The target is an archaeal protein of the protease inhibitor I42 family, possibly a single domain of it. The site is a face of β-strands and the loops around it, mixing hydrophobic and charged side chains.

Target sequence: MPSKIELIVGEKHSLRLKGLGAAGYNWEYRIEEIEKVVSVSLDFVDDGKKTGPLPPGYSLDVLVTIEALVPGHATIQLAQQRSWEKGKHPLKKHIIEIFVKS

Starting nanobody: QVQLQESGGGLVQPGGSLRLSCAASGRTISTADASWFRQAPGKEREFVAVALRSSGNTFYADSVQGRFTVSRDDAKNTVYLQMNSLKPEDTAVYYCAILDRGTGSSSGQYWGQGTQVTVSS

The two are predicted to dock like this:
């Protein structure tokens, strides 16, 4: 997992995270920025499957897409946690610094 | 403020059917993944089914595949779970959840209060 990413305005960067959705863990993001420098979205990776059972313990991976909107700096925090377990530390956490150039 | 209201739970005999509904308010669900979880007494909450945003592709826990069907009606802002061929081991509180996975400065997950499903002879 990179800790620092440099982007050019209009560029999209993708990261793949292992999921534990079958156990109720979800990846969530938070962006720290003064202006809206980047946009972030999370999508399940279904590999083209339309429906079907998840094997025991299996979970879909999550694709993080980062789009550079304007020059600047943003910090993205990604956390894998159960939303109903308040006060607990996330199972995994990543902090990524994004630098966007024109 | 986002709220989820489940309905349709109750007592049913083995082999029976129930249809759960989850009405969302305060946000459209079209940009969110819609899912069902369940929790039996003394057990951890477990995944049941998900209908992915945009594609509408559906995925199920192995224990319910072929018996349960998740669906969504984005125009009605509602998520459904059709439960067929119910078994005593399906007894649980069923929770609706939506996962906002982008567009703002953070993502989020919203839960309903749950509806009890009891399958008993």
């Amino acid at each position: 997992m990179p800790s620092k990413i440099e982007l050019i305005v209009g560029e999209k960067h993708s990261l793949r995270l292992k999921g534990l959705g079958a156990a109720g863990y979800n990846w969530e993001y938070r962006i720290e920025e003064i202006e809206k420098v980047v946009s972030v979205s999370l999508d399940f990776v279904d590999d083209g499957k339309k429906t079907g059972p998840l094997p025991p313990g299996y979970s879909l991976d999550v694709l993080v897409t980062i789009e550079a909107l304007v020059p600047g700096h943003a910090t993205i925090q990604l956390a894998q946690q159960r939303s109903w377990e308040k006060g607990k530390h996330p199972l995994k956490k990543h902090i990524i610094e994004i630098f966007v150039k024109s | 403020q986002v709220q989820l209201q489940e309905s349709g739970g109750g007592l049913v005999q083995p082999g029976g059917s129930l249809r759960l509904s989850c009405a969302a308010s305060g946000r459209t669900i079209s940009t969110a993944d819609a899912s069902w979880f369940r929790q039996a007494p003394g057990k951890e909450r477990e995944f049941v089914a998900v209908a992915l945003r945009s594609s509408g592709n559906t995925f199920y826990a192995d224990s319910v595949q072929g018996r349960f069907t998740v669906s969504r009606d984005d125009a009605k802002n509602t998520v459904y779970l059709q439960m067929n061929s119910l078994k005593p081991e399906d007894t649980a509180v069923y929770y609706c959840a939506i996962l906002d996975r982008g567009t703002g400065s953070s993502s989020g997950q919203y839960w309903g209060q749950g509806t009890q499903v009891t399958v008993s002879s």

Numbering runs sequentially along each chain, without an antibody scheme. All structures and binding effects are computed, not measured, and may be mistaken. Each trial makes replacements in the binder and is compared with the reference, the best design so far.

## Trial 1: F59I+S107K

F59 in CDR2 lies against target D46, K49, L54 and L60, while S107 in CDR3 pairs backbones with target Y29. The variant is far less likely to bind, by the model, and is dropped. No reliable pose emerges, so the contacts cannot show which replacement is responsible.

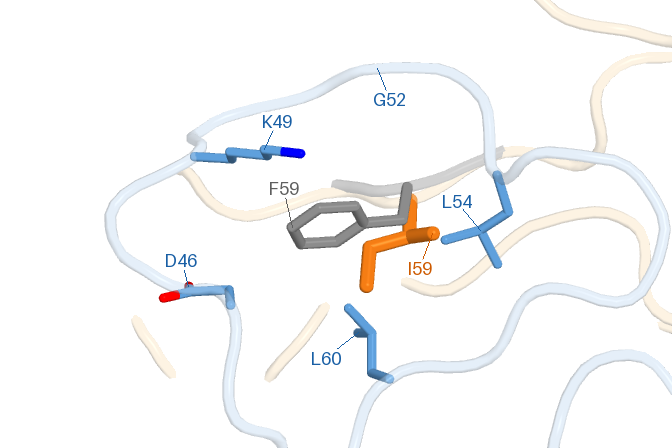
F59I laid onto the reference pose near target D46, K49, L54 and L60, with the old side chain gray, the new orange and target residues blue. Only one of the repeated predictions is pictured each time, with dashes for its possible hydrogen bonds; some don't hold up in repeat predictions, and the text doesn't count them.

## Trial 2: L99F

L99 in CDR3 touches target N26 and F44. The replacement is predicted to improve binding and enters the reference. F99 meets target N26, E28 and L42, and the larger ring probably covers the strands better. The pose shifts, costing a few CDR1 and CDR2 contacts but giving binder R101 a salt bridge to target D43.

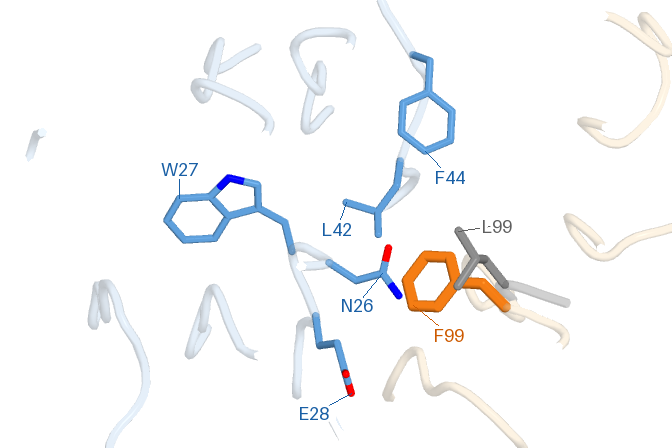
L99F with target N26, E28, L42 and F44.

## Trial 3: S107G

S107 rests on target Y29 and hydrogen-bonds to its backbone. Predicted affinity is much lower, and serine stays. The model cannot place the variant with confidence. Glycine may leave this version of CDR3 too flexible.

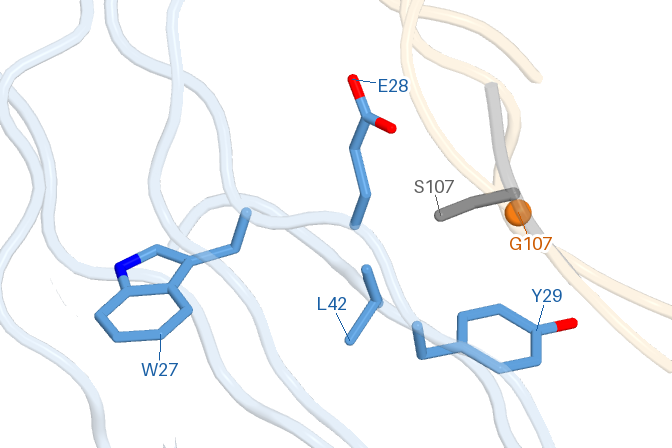
S107G near target E28, Y29 and L42.

## Trial 4: R101L

R101 in CDR3 lies across target L42 and F44 and forms the salt bridge to target D43. This variant is a far poorer predicted binder and is set aside. Leucine retains only target L42, and binder F99 loses target E28 and L42. Arginine's reach and charge appear to support this particular pose.

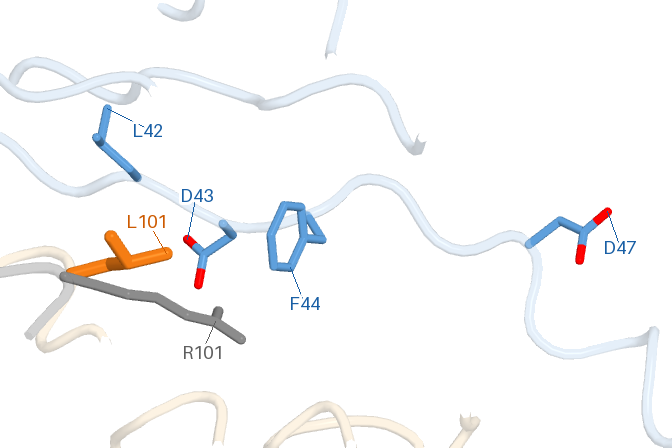
R101L with target L42, D43 and F44.

## Trial 5: R101I+S105R

R101 contacts target L42, D43 and F44, and S105 in CDR3 pairs backbones with target I31. The pair is predicted to impair binding severely, leaving the reference unchanged. R105 preserves the pairing and adds a hydrogen bond to the backbone of target E33, but I101 only grazes target Y29, S41 and L42. The lost arginine contacts are a plausible cause, though neither replacement is tested alone.

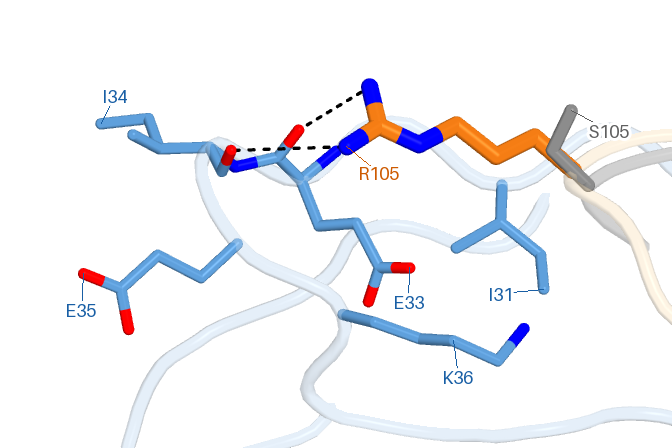
S105R with target I31, E33 and K36.

## Trial 6: S106R+Q109E

In CDR3, S106 touches target R30 and Q109 hydrogen-bonds to target N26. Predicted affinity is lower, and neither replacement is kept. The pose shifts and E109 bonds to target S83, but R106 sits near target R30 and E109 near target E28. Either pairing of like charges could be unfavorable.

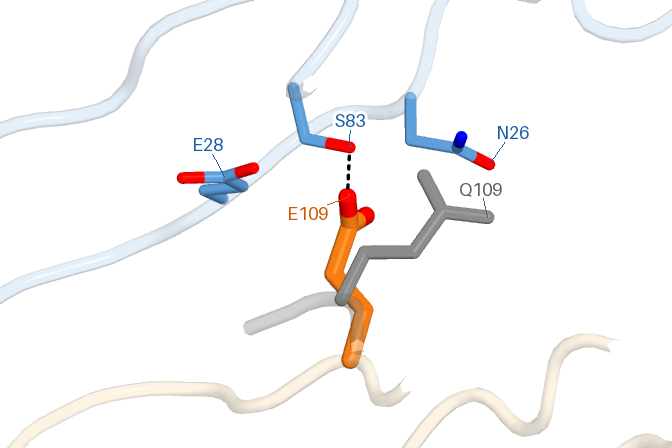
Q109E with target N26, E28 and S83.

## Trial 7: G108Y+Q109W

G108 in CDR3 just brushes target E28, and Q109 bonds to target N26. The result is a better predicted binder and becomes the reference. W109 spreads over target N26, E28 and S83, while Y108 makes no lasting contact. The broad indole may more than repay the lost hydrogen bond, but the two replacements share the credit.

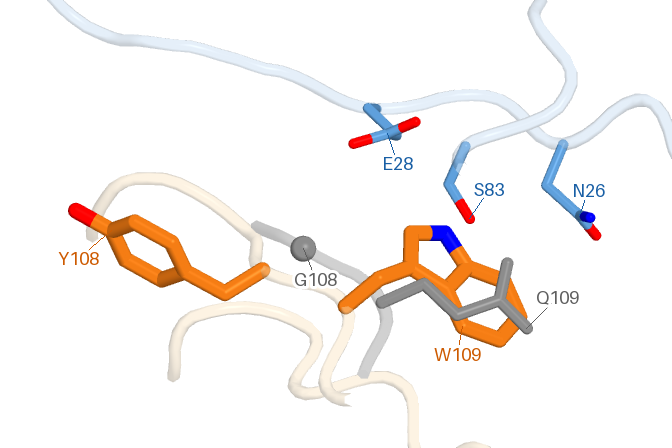
Q109W and G108Y with target N26, E28 and S83.

## Trial 8: F59M+R101Y

F59 now sits against target Y58 and L60, and R101 engages target Y29, L42, D43 and F44. By the model, binding becomes far less likely, so the reference stands. There is no trustworthy pose to inspect. Losing the ring at 59, the arginine at 101, or both could be the cause.

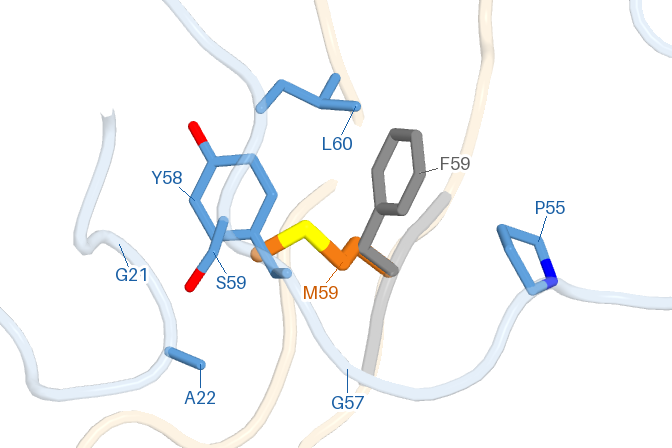
F59M laid onto the reference pose near target A22, Y58 and L60.

## Trial 9: T103S

T103 in CDR3 makes only slight contact with target Y29. Predicted affinity is essentially unchanged, and threonine stays. Serine grazes target Y29 and K36, suggesting that the missing methyl group contributes little.

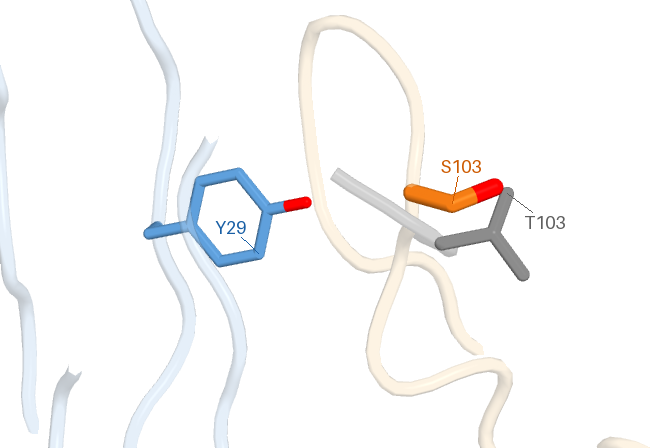
T103S beside target Y29.

## Trial 10: T58I+S107G

T58 in CDR2 has no persistent target contact, while S107 still rests on target Y29 and bonds to its backbone. Together the replacements are predicted to improve binding, and both are carried forward. G107 keeps the backbone pairing, and I58 makes no steady contact. In a shifted pose, binder D33, F37 and F47 gain contacts with target F44, G24 and L54 respectively, while binder R101 moves toward target V40 and S41.

The contrast with trial 3 suggests that glycine's effect depends on context. I58 or the aromatics at 108 and 109 may make the difference, but the contacts do not settle it.

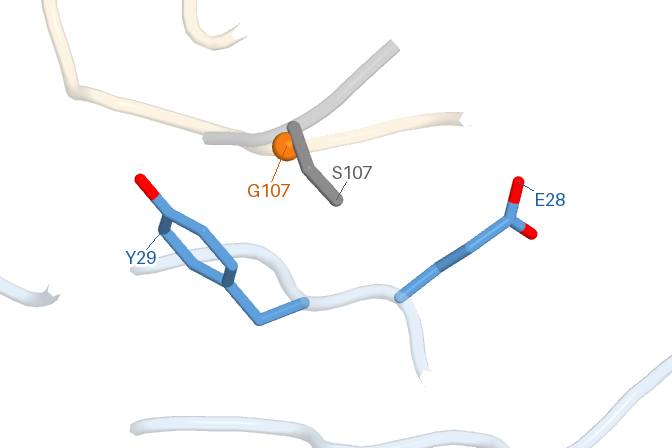
S107G with target E28 and Y29.

## Trial 11: R101I+Y108R

R101 now lies against target Y29 and S41 and bonds to the backbone of target V40, while Y108 touches target E28. The variant is about as likely to bind, by the model, and is not adopted. I101 only skims target Y29, R108 stays against target E28, and binder R53 and G104 gain hydrogen bonds. R101 may matter less now that it lacks its salt bridge, or R108 may compensate.

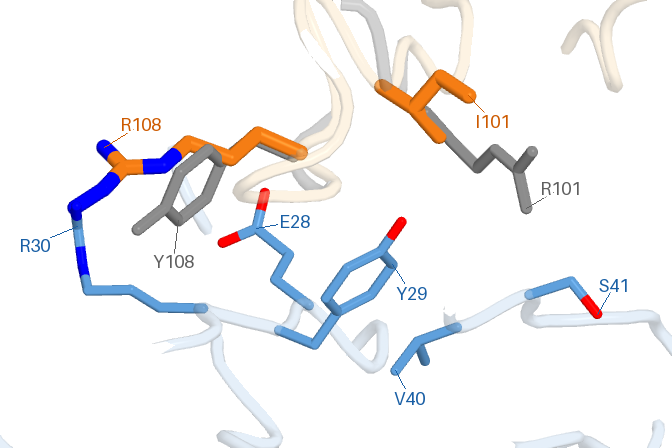
R101I and Y108R with target E28, Y29, V40 and S41.

## Trial 12: Y108L+W109H

Y108 touches target E28, and W109 covers target N26, E28 and F44, with a backbone hydrogen bond to that E28. Predicted affinity falls sharply, so both aromatics remain. L108 still meets target E28, and H109 adds a hydrogen bond to it but misses target F44. Broad coverage may be worth more here than an extra polar contact, although the replacements are not separated.

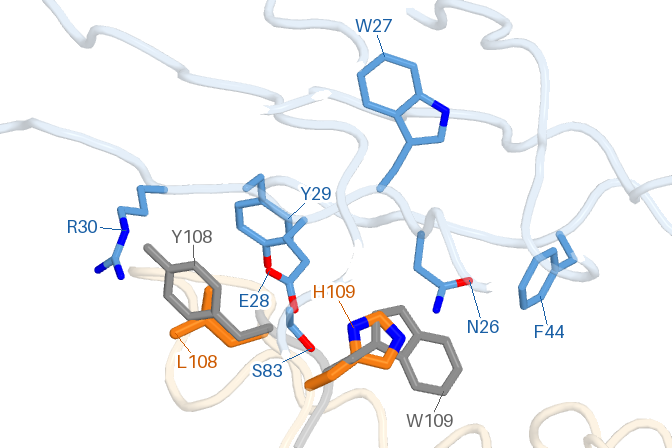
W109H and Y108L with target N26, E28 and F44.

## Trial 13: F99L+S106Y

F99 rests on target Y29 and L42, and S106 on target R30. The pair gives a much poorer predicted binder and is discarded. Y106 keeps target R30 and gains a backbone hydrogen bond to target Y29, whereas L99 holds only target L42. The lost ring contact is a possible cause.

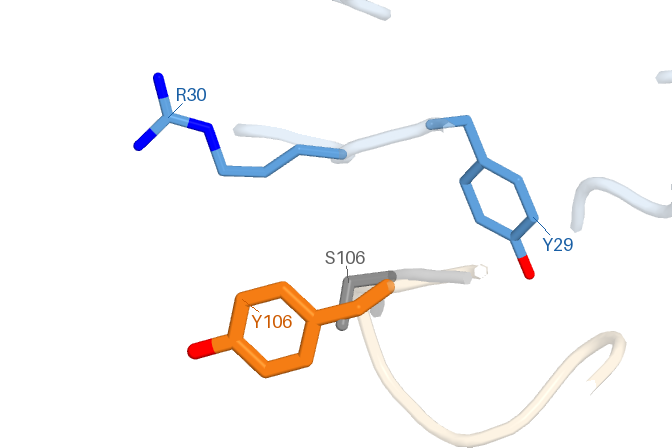
S106Y with target Y29 and R30.

## Trial 14: F99L

F99 spans target Y29 and L42. Leucine alone is predicted to impair binding greatly, and phenylalanine stays. L99 scarcely reaches target L42, and binder S106 loses target R30. This replacement could by itself account for trial 13, and it agrees with trial 2 that the larger ring suits this spot.

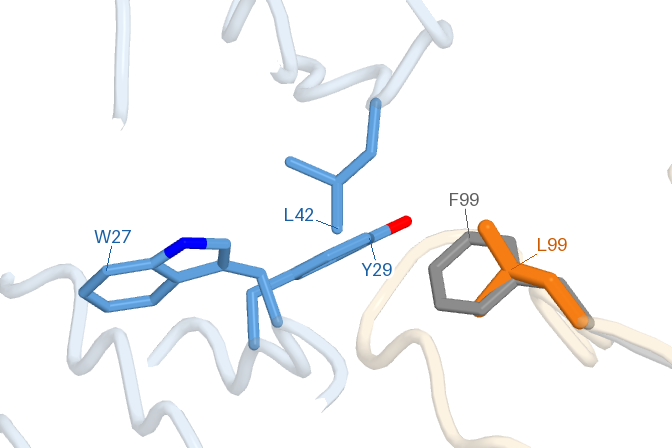
F99L with target W27, Y29 and L42.

## Trial 15: S54R+G107D

S54 in CDR2 lightly touches target D43 and F44, and G107 pairs backbones with target Y29. The model finds this variant far less likely to bind, and it is dropped. It yields no dependable pose. Aspartate might disturb the backbone pairing, but R54 could equally be responsible.

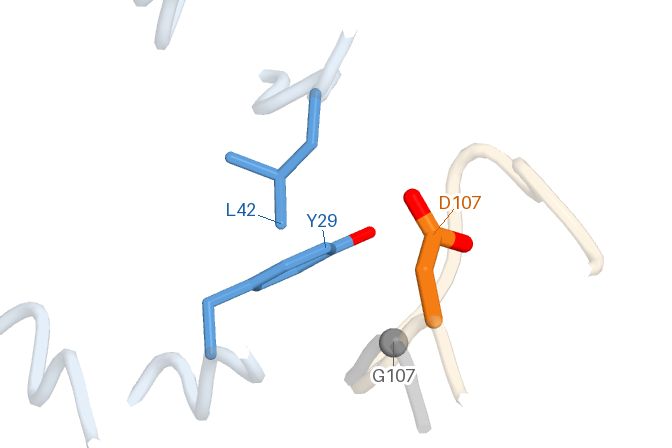
G107D near target Y29 and L42.

## Trial 16: N57D

N57 in CDR2 hydrogen-bonds to target D46. Predicted affinity is far lower, so asparagine remains. No convincing pose is found, but chemistry suggests a reason: aspartate cannot donate the hydrogen bond and would put a negative charge beside another.

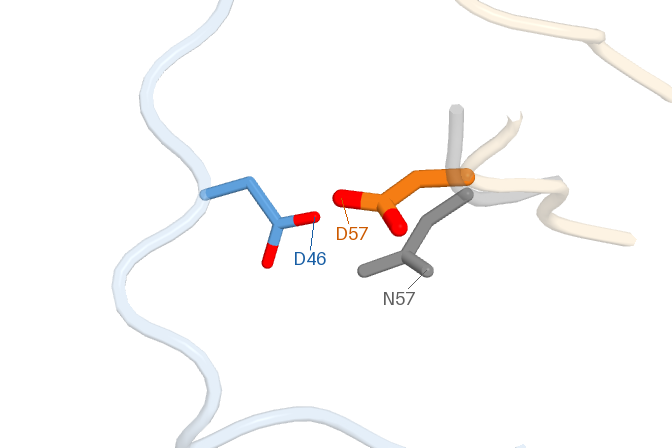
N57D laid onto the reference pose beside target D46.

## Trial 17: D33Y

D33 in CDR1 sits against target F44. The variant is a much poorer predicted binder and is not kept. Tyrosine contacts and hydrogen-bonds to both target D43 and F44, so its own contacts do not explain the outcome. Its bulk may disturb CDR3, where R101 loses target V40 and S106 loses target R30.

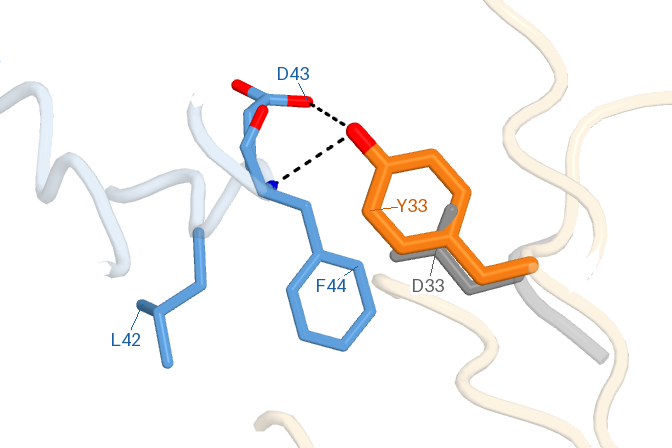
D33Y with target L42, D43 and F44.

## Trial 18: N57Y+G107K

N57 bonds to target D46, and G107 to the backbone of target Y29. These replacements are predicted to impair binding heavily, and the reference holds. The model gives no credible pose. Both positions may lack room for large side chains, though neither replacement is isolated.

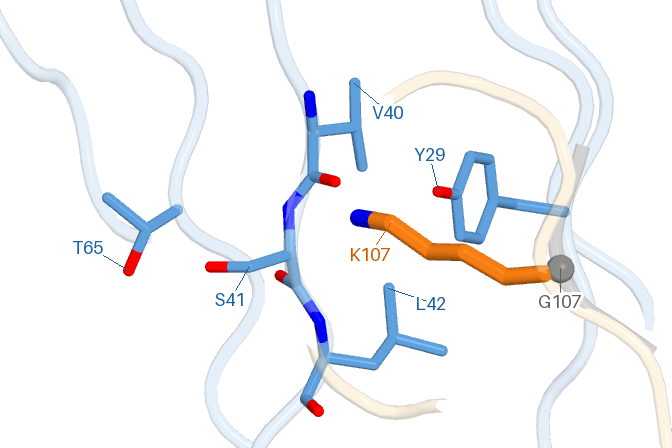
G107K laid onto the reference pose near target Y29, V40, S41 and L42.

## The resulting design

The best design is that of trial 10, carrying T58I+L99F+S107G+G108Y+Q109W. It is a far better predicted binder than the starting nanobody, with a confidently modelled interface.

Final sequence: QVQLQESGGGLVQPGGSLRLSCAASGRTISTADASWFRQAPGKEREFVAVALRSSGNIFYADSVQGRFTVSRDDAKNTVYLQMNSLKPEDTAVYYCAIFDRGTGSSGYWYWGQGTQVTVSS

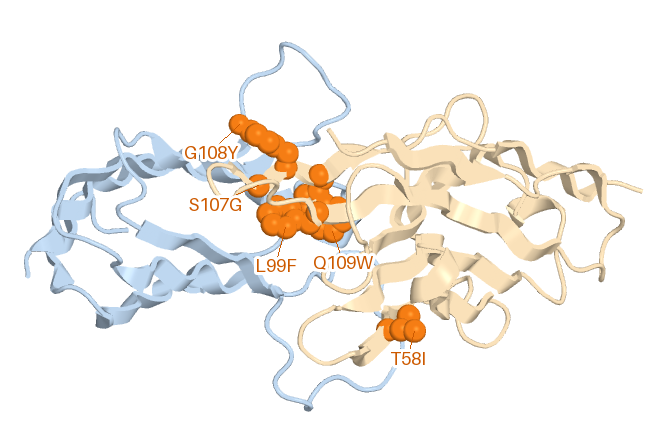
The final complex, with the target pale blue, the binder pale orange and side chains that differ from the start as orange spheres.

## What the target wants

The predictions favor aromatic cover of the strands. Binder F99, against target Y29 and L42, has the clearest support. Binder W109 over target N26, E28 and F44 is also favored, though tested only alongside changes at 108. CDR3 also pairs backbones with the target, S105 with target I31 and G107 with target Y29. Position 107 appears to need a small residue, with glycine favored only in context. Binder R101 seems important while it bridges to target D43, and less so in the later pose.

In CDR2, the predictions favor a neutral hydrogen-bond donor at 57 facing target D46, and tentatively the ring of F59 against target L54 and L60. Other modelled anchors go untested: binder R53 and E44 form salt bridges with target D43 and R82 respectively, binder F47 meets target A22 and L54, and binder R45 and W111 meet target W84.

The predictions argue against leucine at 99, tyrosine at 33 and a negative charge facing target D46. On evidence from paired replacements only, they also discourage charged residues at 107, smaller side chains at 108 and 109 together, and like charges beside target E28 or R30.